Biochemist: The target is a bacterial rhodanese domain-containing protein.

Target sequence: MHTIISRDQLKTLLNRSEELVLVNSLSTEEFEHEHIPGSINIPADEIERLASSLLKEDDLIVVYSSSPRCMISAVAADKLTTIGYENVLRFSGGITEWEAAGFPVEQGYSARGKAA

Starting minibinder sequence: MSPSDEEQLRALKARFAGQSEEYRRIAQLIDEVAGKGPPEGSRLYRLFMRIVATLTVLVEEAERDPGADEYEEQNLAHLMSQLQSLLRELAAA

Structural biologist: Every structure and change in binding described here is predicted, not measured.

Biochemist: What does the first trial, H to V at binder position 78, do?

Structural biologist: Predicted binding is about the same, so the starting design remains the running best. On helix 4, valine rests against the target's M1 and H2 just as histidine does, which suggests that this contact needs no ring.

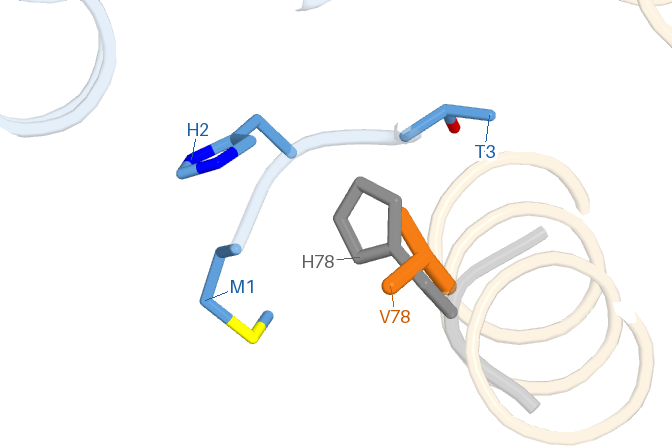
Binder H to V at position 78 near target M1, H2 and T3, with the old side chain gray, the new one orange and target residues blue. Throughout, dashed lines are the polar contacts of just the one model drawn; a bond that most other predictions lack is treated as absent in the text.

Biochemist: What about L to Y at position 47?

Structural biologist: It comes out level in the prediction and is not kept. This helix 3 leucine touches the target's E86. The larger tyrosine also reaches target N87, with no evident benefit.

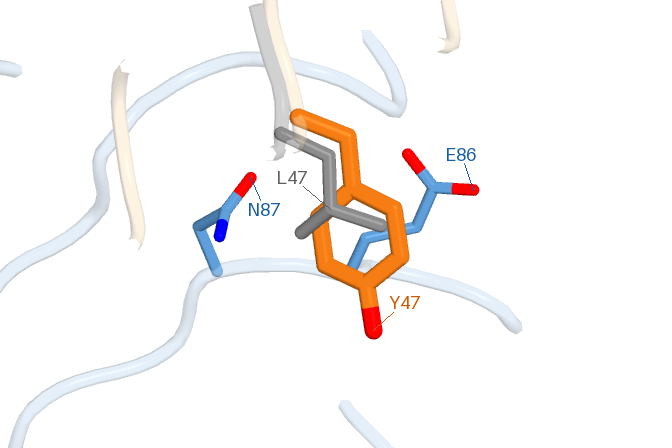
Binder L to Y at position 47, beside target E86 and N87.

Biochemist: And Y to L at position 71?

Structural biologist: Predicted binding is weaker, so tyrosine stays. Both side chains lie against the target's I4 from helix 4, and binder T54 even gains a contact with target L89. The contacts do not explain the loss.

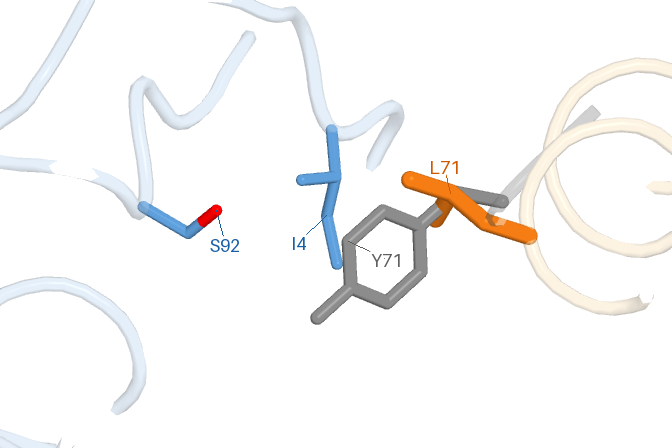
Binder Y to L at position 71, with target I4 and S92.

Biochemist: How does Q to D at position 82 fare?

Structural biologist: It comes out far behind in the prediction and is dropped. The helix 4 glutamine hydrogen-bonds to the backbone of target E86, whereas aspartate makes no lasting contact. Aspartate is shorter, lacks the amide donor and brings negative charge toward a glutamate, any of which could contribute.

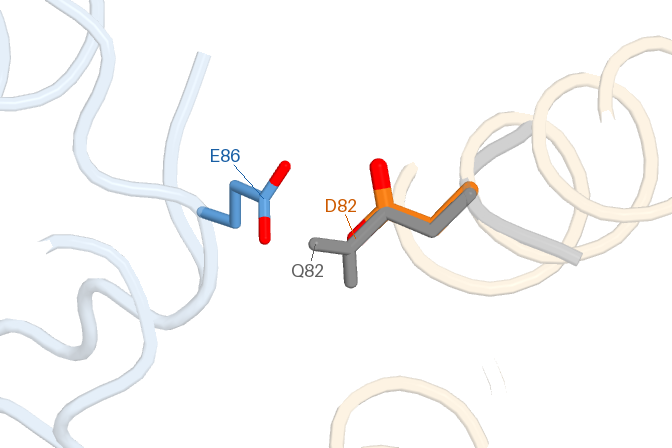
Binder Q to D at position 82, near target E86.

Biochemist: What happens with Y to H at position 71?

Structural biologist: Predicted binding hardly changes, and tyrosine stays. Histidine keeps the contact with target I4. Elsewhere, binder T54 meets target L89 and binder R50 loses touch with target D59. Histidine seems an adequate substitute where leucine is not.

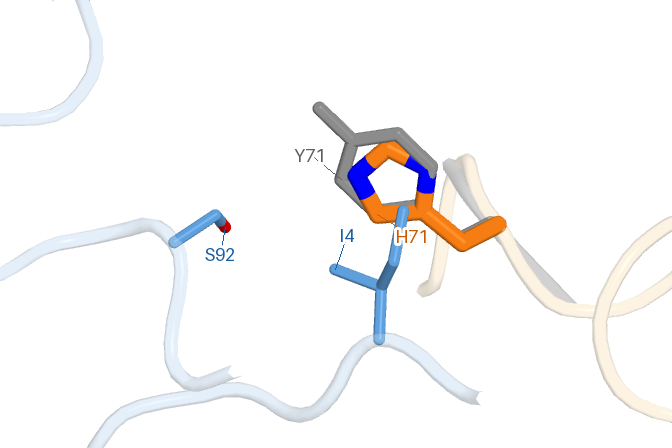
Binder Y to H at position 71, with target I4 and S92.

Biochemist: And L to R at position 79?

Structural biologist: Predicted binding is much weaker, so leucine is retained. It only grazes the target's T3 from helix 4, yet the arginine variant cannot be placed reliably on the target. There may be no room for a long, charged side chain here, but there are no dependable new contacts to check that against.

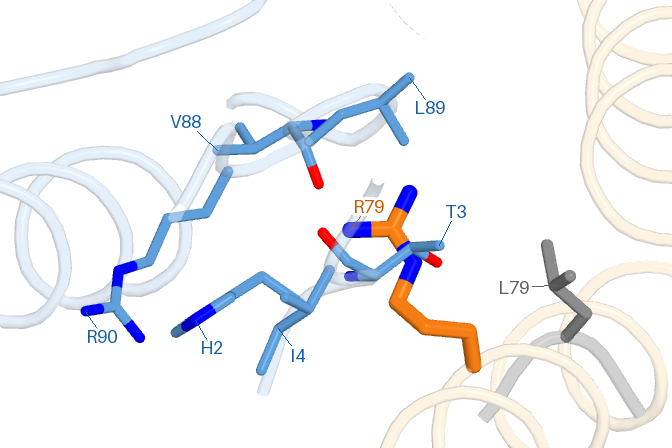
Binder L to R at position 79, overlaid on the earlier design's pose near target T3, I4 and L89.

Biochemist: What does R to N at position 50 do?

Structural biologist: It comes out ahead in the prediction and becomes the running best. On helix 3, arginine forms a salt bridge with target E19, hydrogen-bonds to the backbone of D58 and touches D59, L60 and N87. Asparagine gives up the target's E19 and D59 but keeps the rest. A compact polar side chain may make that backbone bond at less cost in flexibility.

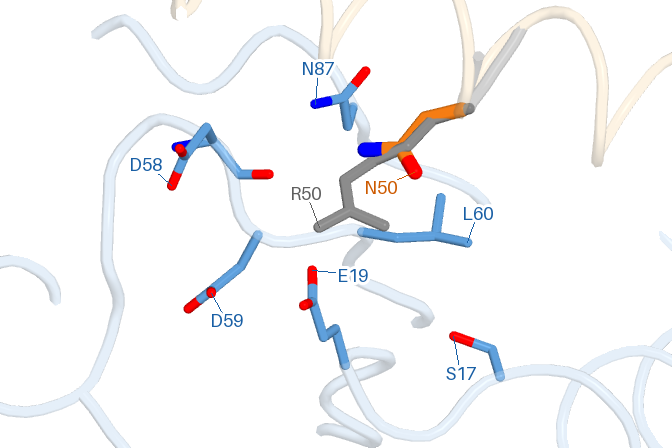
Binder R to N at position 50, among target E19, D58, D59, L60 and N87.

Biochemist: What about F to L at position 16, Y to H at position 71 and H to V at position 78 together?

Structural biologist: Predicted binding is similar to that of the running best, so none is kept. Position 16, on helix 1, has no stable target contact either way. Binder H71 still meets target I4, and V78 touches target M1 and H2 but loses histidine's contact with T3. Binder R46 gains a salt bridge to target D59, N50 a hydrogen bond to target N87 and E61 a contact with target Q9, all without net benefit.

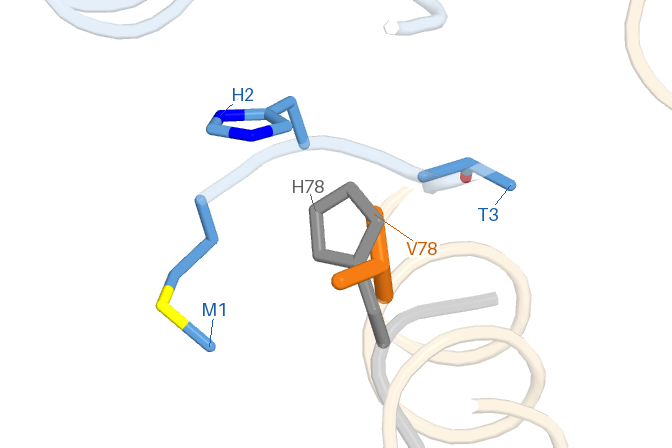
Binder H to V at position 78, beside target M1, H2 and T3.

Biochemist: And S to K at position 85?

Structural biologist: Predicted binding is stronger, and K85 joins N50 in the running best. Serine makes no regular contact from this part of helix 4, while lysine reaches target E86 to form a salt bridge. Binder N50 also gains a hydrogen bond to target N87. That bond appears in the previous trial without a gain, so the charge pair is the likelier cause.

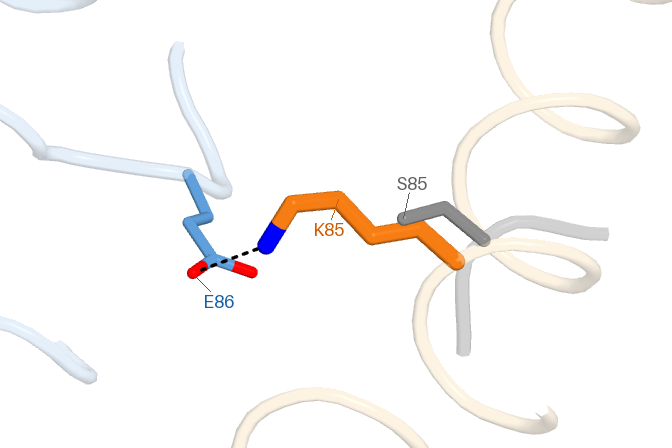
Binder S to K at position 85, with target E86.

Biochemist: How do N to F at position 50, E to T at position 61 and N to L at position 75 fare together?

Structural biologist: They come out far behind in the prediction and are discarded. In the running best, binder N50 hydrogen-bonds to target N87 and the D58 backbone, E61 to target Q9, and N75 to the backbone of target I4. The variant has no trustworthy placement. Phenylalanine and leucine side chains cannot make such bonds, a plausible cause, but no single mutation can be blamed.

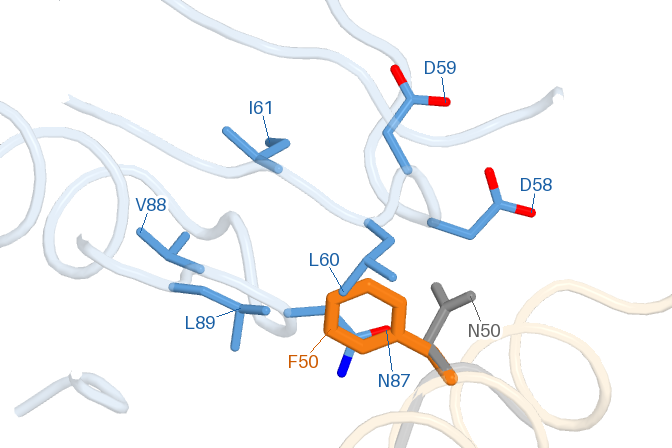
Binder N to F at position 50, overlaid on the earlier design's pose near target D58, L60 and N87.

Biochemist: What about Q to R at position 74?

Structural biologist: The prediction is roughly a tie, so the running best stands. Glutamine just brushes target I4 from helix 4. Arginine settles against it and hydrogen-bonds to the backbone of target H2, but that brings no clear gain here.

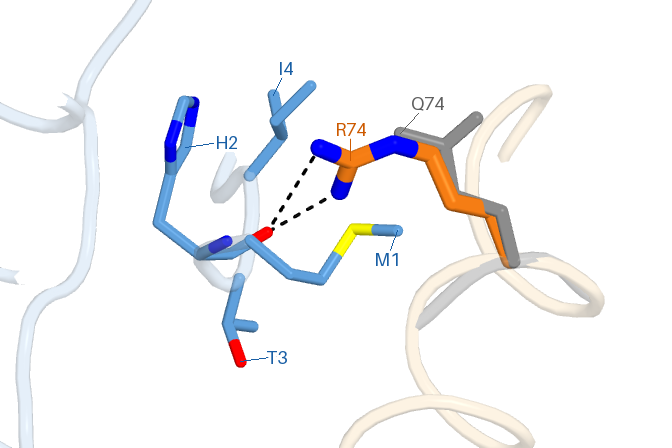
Binder Q to R at position 74, along target M1, H2, T3 and I4.

Biochemist: And L to I at position 47?

Structural biologist: Predicted binding is essentially unchanged, and leucine stays. Both isomers touch target D58 and E86, as suits so conservative a swap. Binder R43 loses its salt bridge to target E86 at no apparent cost.

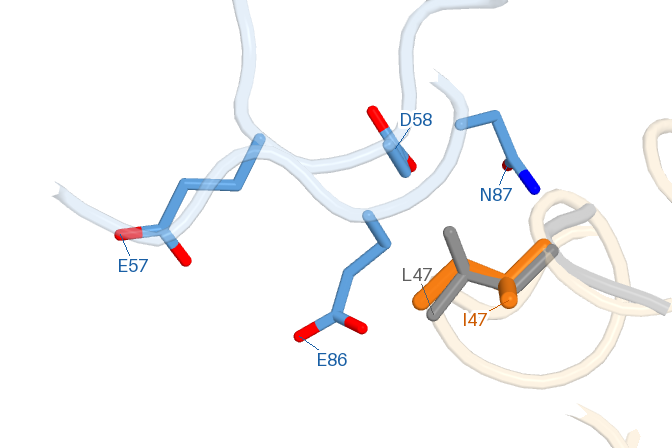
Binder L to I at position 47, near target D58 and E86.

Biochemist: What does R to M at position 46 do?

Structural biologist: It comes out behind in the prediction and is not kept. This helix 3 arginine forms salt bridges with target E19 and D58, despite the like charge of target K56 nearby. Methionine still leans on D58 but makes neither bridge, so positive charge probably matters at this acidic patch.

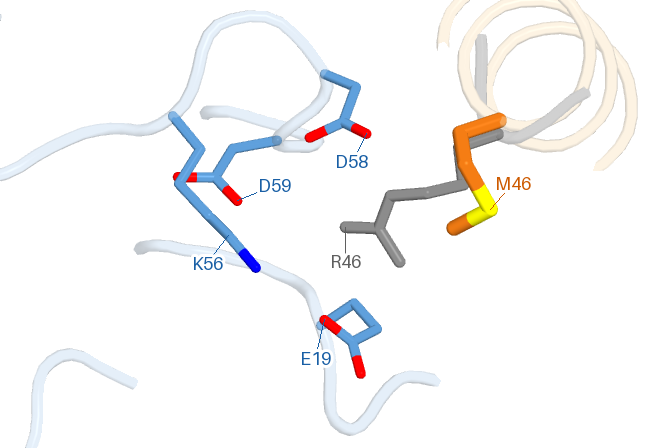
Binder R to M at position 46, among target E19, K56, D58 and D59.

Biochemist: What about R to W at position 46, Q to D at position 74 and K to N at position 85 together?

Structural biologist: Predicted binding is much weaker, and the running best is unchanged. Binder W46 touches target D58 without arginine's salt bridges, D74 loses the faint contact with target I4, and N85 loses the bridge to target E86, as does binder R43. Removing positive charge and adding negative charge likely suits this acidic surface poorly, though each mutation's share is unclear.

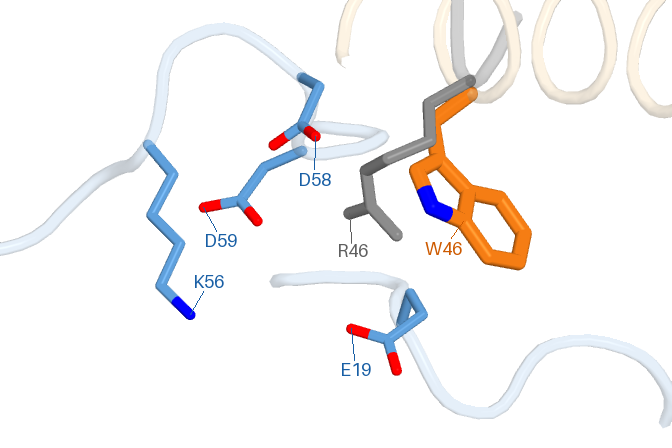
Binder R to W at position 46, among target E19, K56, D58 and D59.

Biochemist: And Y to V at position 71?

Structural biologist: It comes out about even in the prediction, so tyrosine remains. Valine keeps the contact with target I4, and binder N75 now nestles against I4 too. A ring therefore seems unnecessary, which leaves leucine's result unexplained.

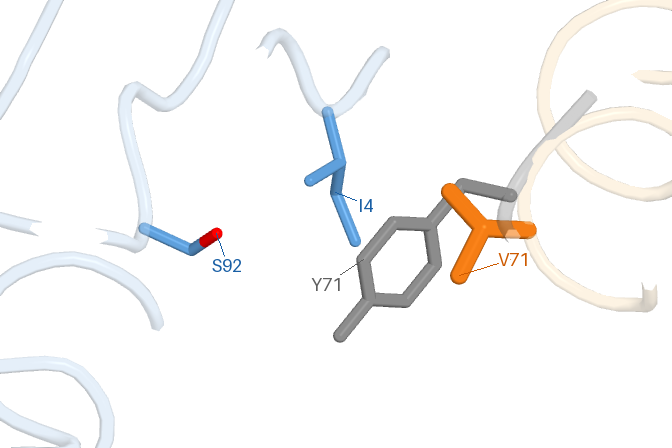
Binder Y to V at position 71, with target I4 and S92.

Biochemist: How do L to I at position 47, Q to R at position 74 and H to V at position 78 fare together?

Structural biologist: Predicted binding is stronger, and all three enter the running best. Binder I47 keeps leucine's contacts with target D58 and E86. Where glutamine only skims target I4, R74 lies against target M1 and I4 and hydrogen-bonds to the H2 backbone. V78 adds target T3 to histidine's M1 and H2 contacts, and binder L79 also closes onto T3. The salt bridges from binder R43 to target E86 and from R46 to target E19 are lost.

Each mutation is neutral when tried alone, so the gain seems to need a combination, perhaps through a closer fit along the target's N-terminus.

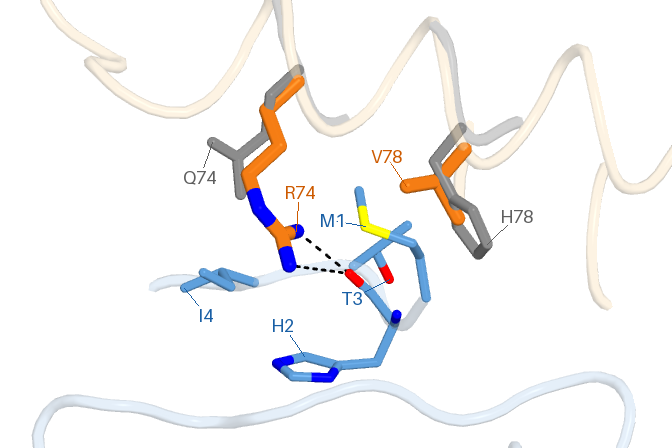
Binder H to V at position 78 and Q to R at position 74, along target M1, H2, T3 and I4.

Biochemist: Which design is best overall?

Structural biologist: That one, carrying I47, N50, R74, V78 and K85. Its predicted binding is far stronger than the starting design's, and its interface is modelled with confidence.

Final sequence: MSPSDEEQLRALKARFAGQSEEYRRIAQLIDEVAGKGPPEGSRLYRIFMNIVATLTVLVEEAERDPGADEYEERNLAVLMSQLQKLLRELAAA

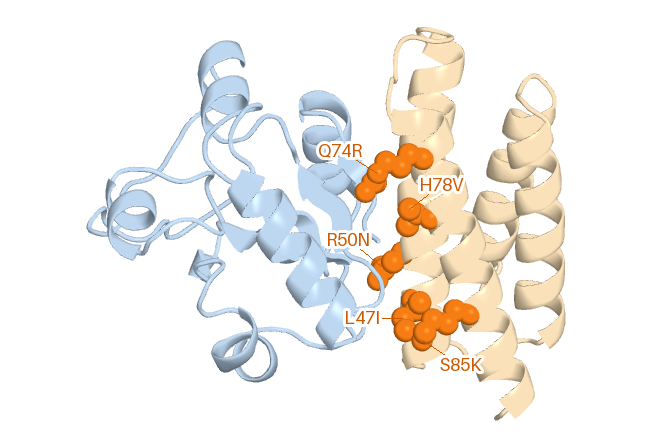
The whole final complex, with the target pale blue, the binder pale orange and side chains that differ from the start as orange spheres.

Biochemist: So what does this target want from a binder?

Structural biologist: The predictions favor helices 3 and 4 presenting positive charge to the target's acidic residues, notably binder R46 to target D58 and binder K85 to target E86. They also favor amides that hydrogen-bond to the target's backbone: N50 to D58, Q82 to E86 and probably N75 to I4, though N75 is never changed alone. At position 50, compact asparagine is preferred even over a salt-bridging arginine.

Along the target's N-terminus, they favor a long hydrogen-bond donor at binder position 74 and nonpolar side chains at 78 and 79, with R74 and V78 helping in combination with I47. Position 71 accepts tyrosine, histidine or valine. Binder V57 against target Q9, T12 and L13, and binder E60 paired with target R16, also belong to the modelled interface, but are untested.

The predictions disfavor aspartate at 82, arginine at 79, leucine at 71 and loss of the positive charge at 46, as well as combinations that strip several hydrogen bonds or salt bridges at once.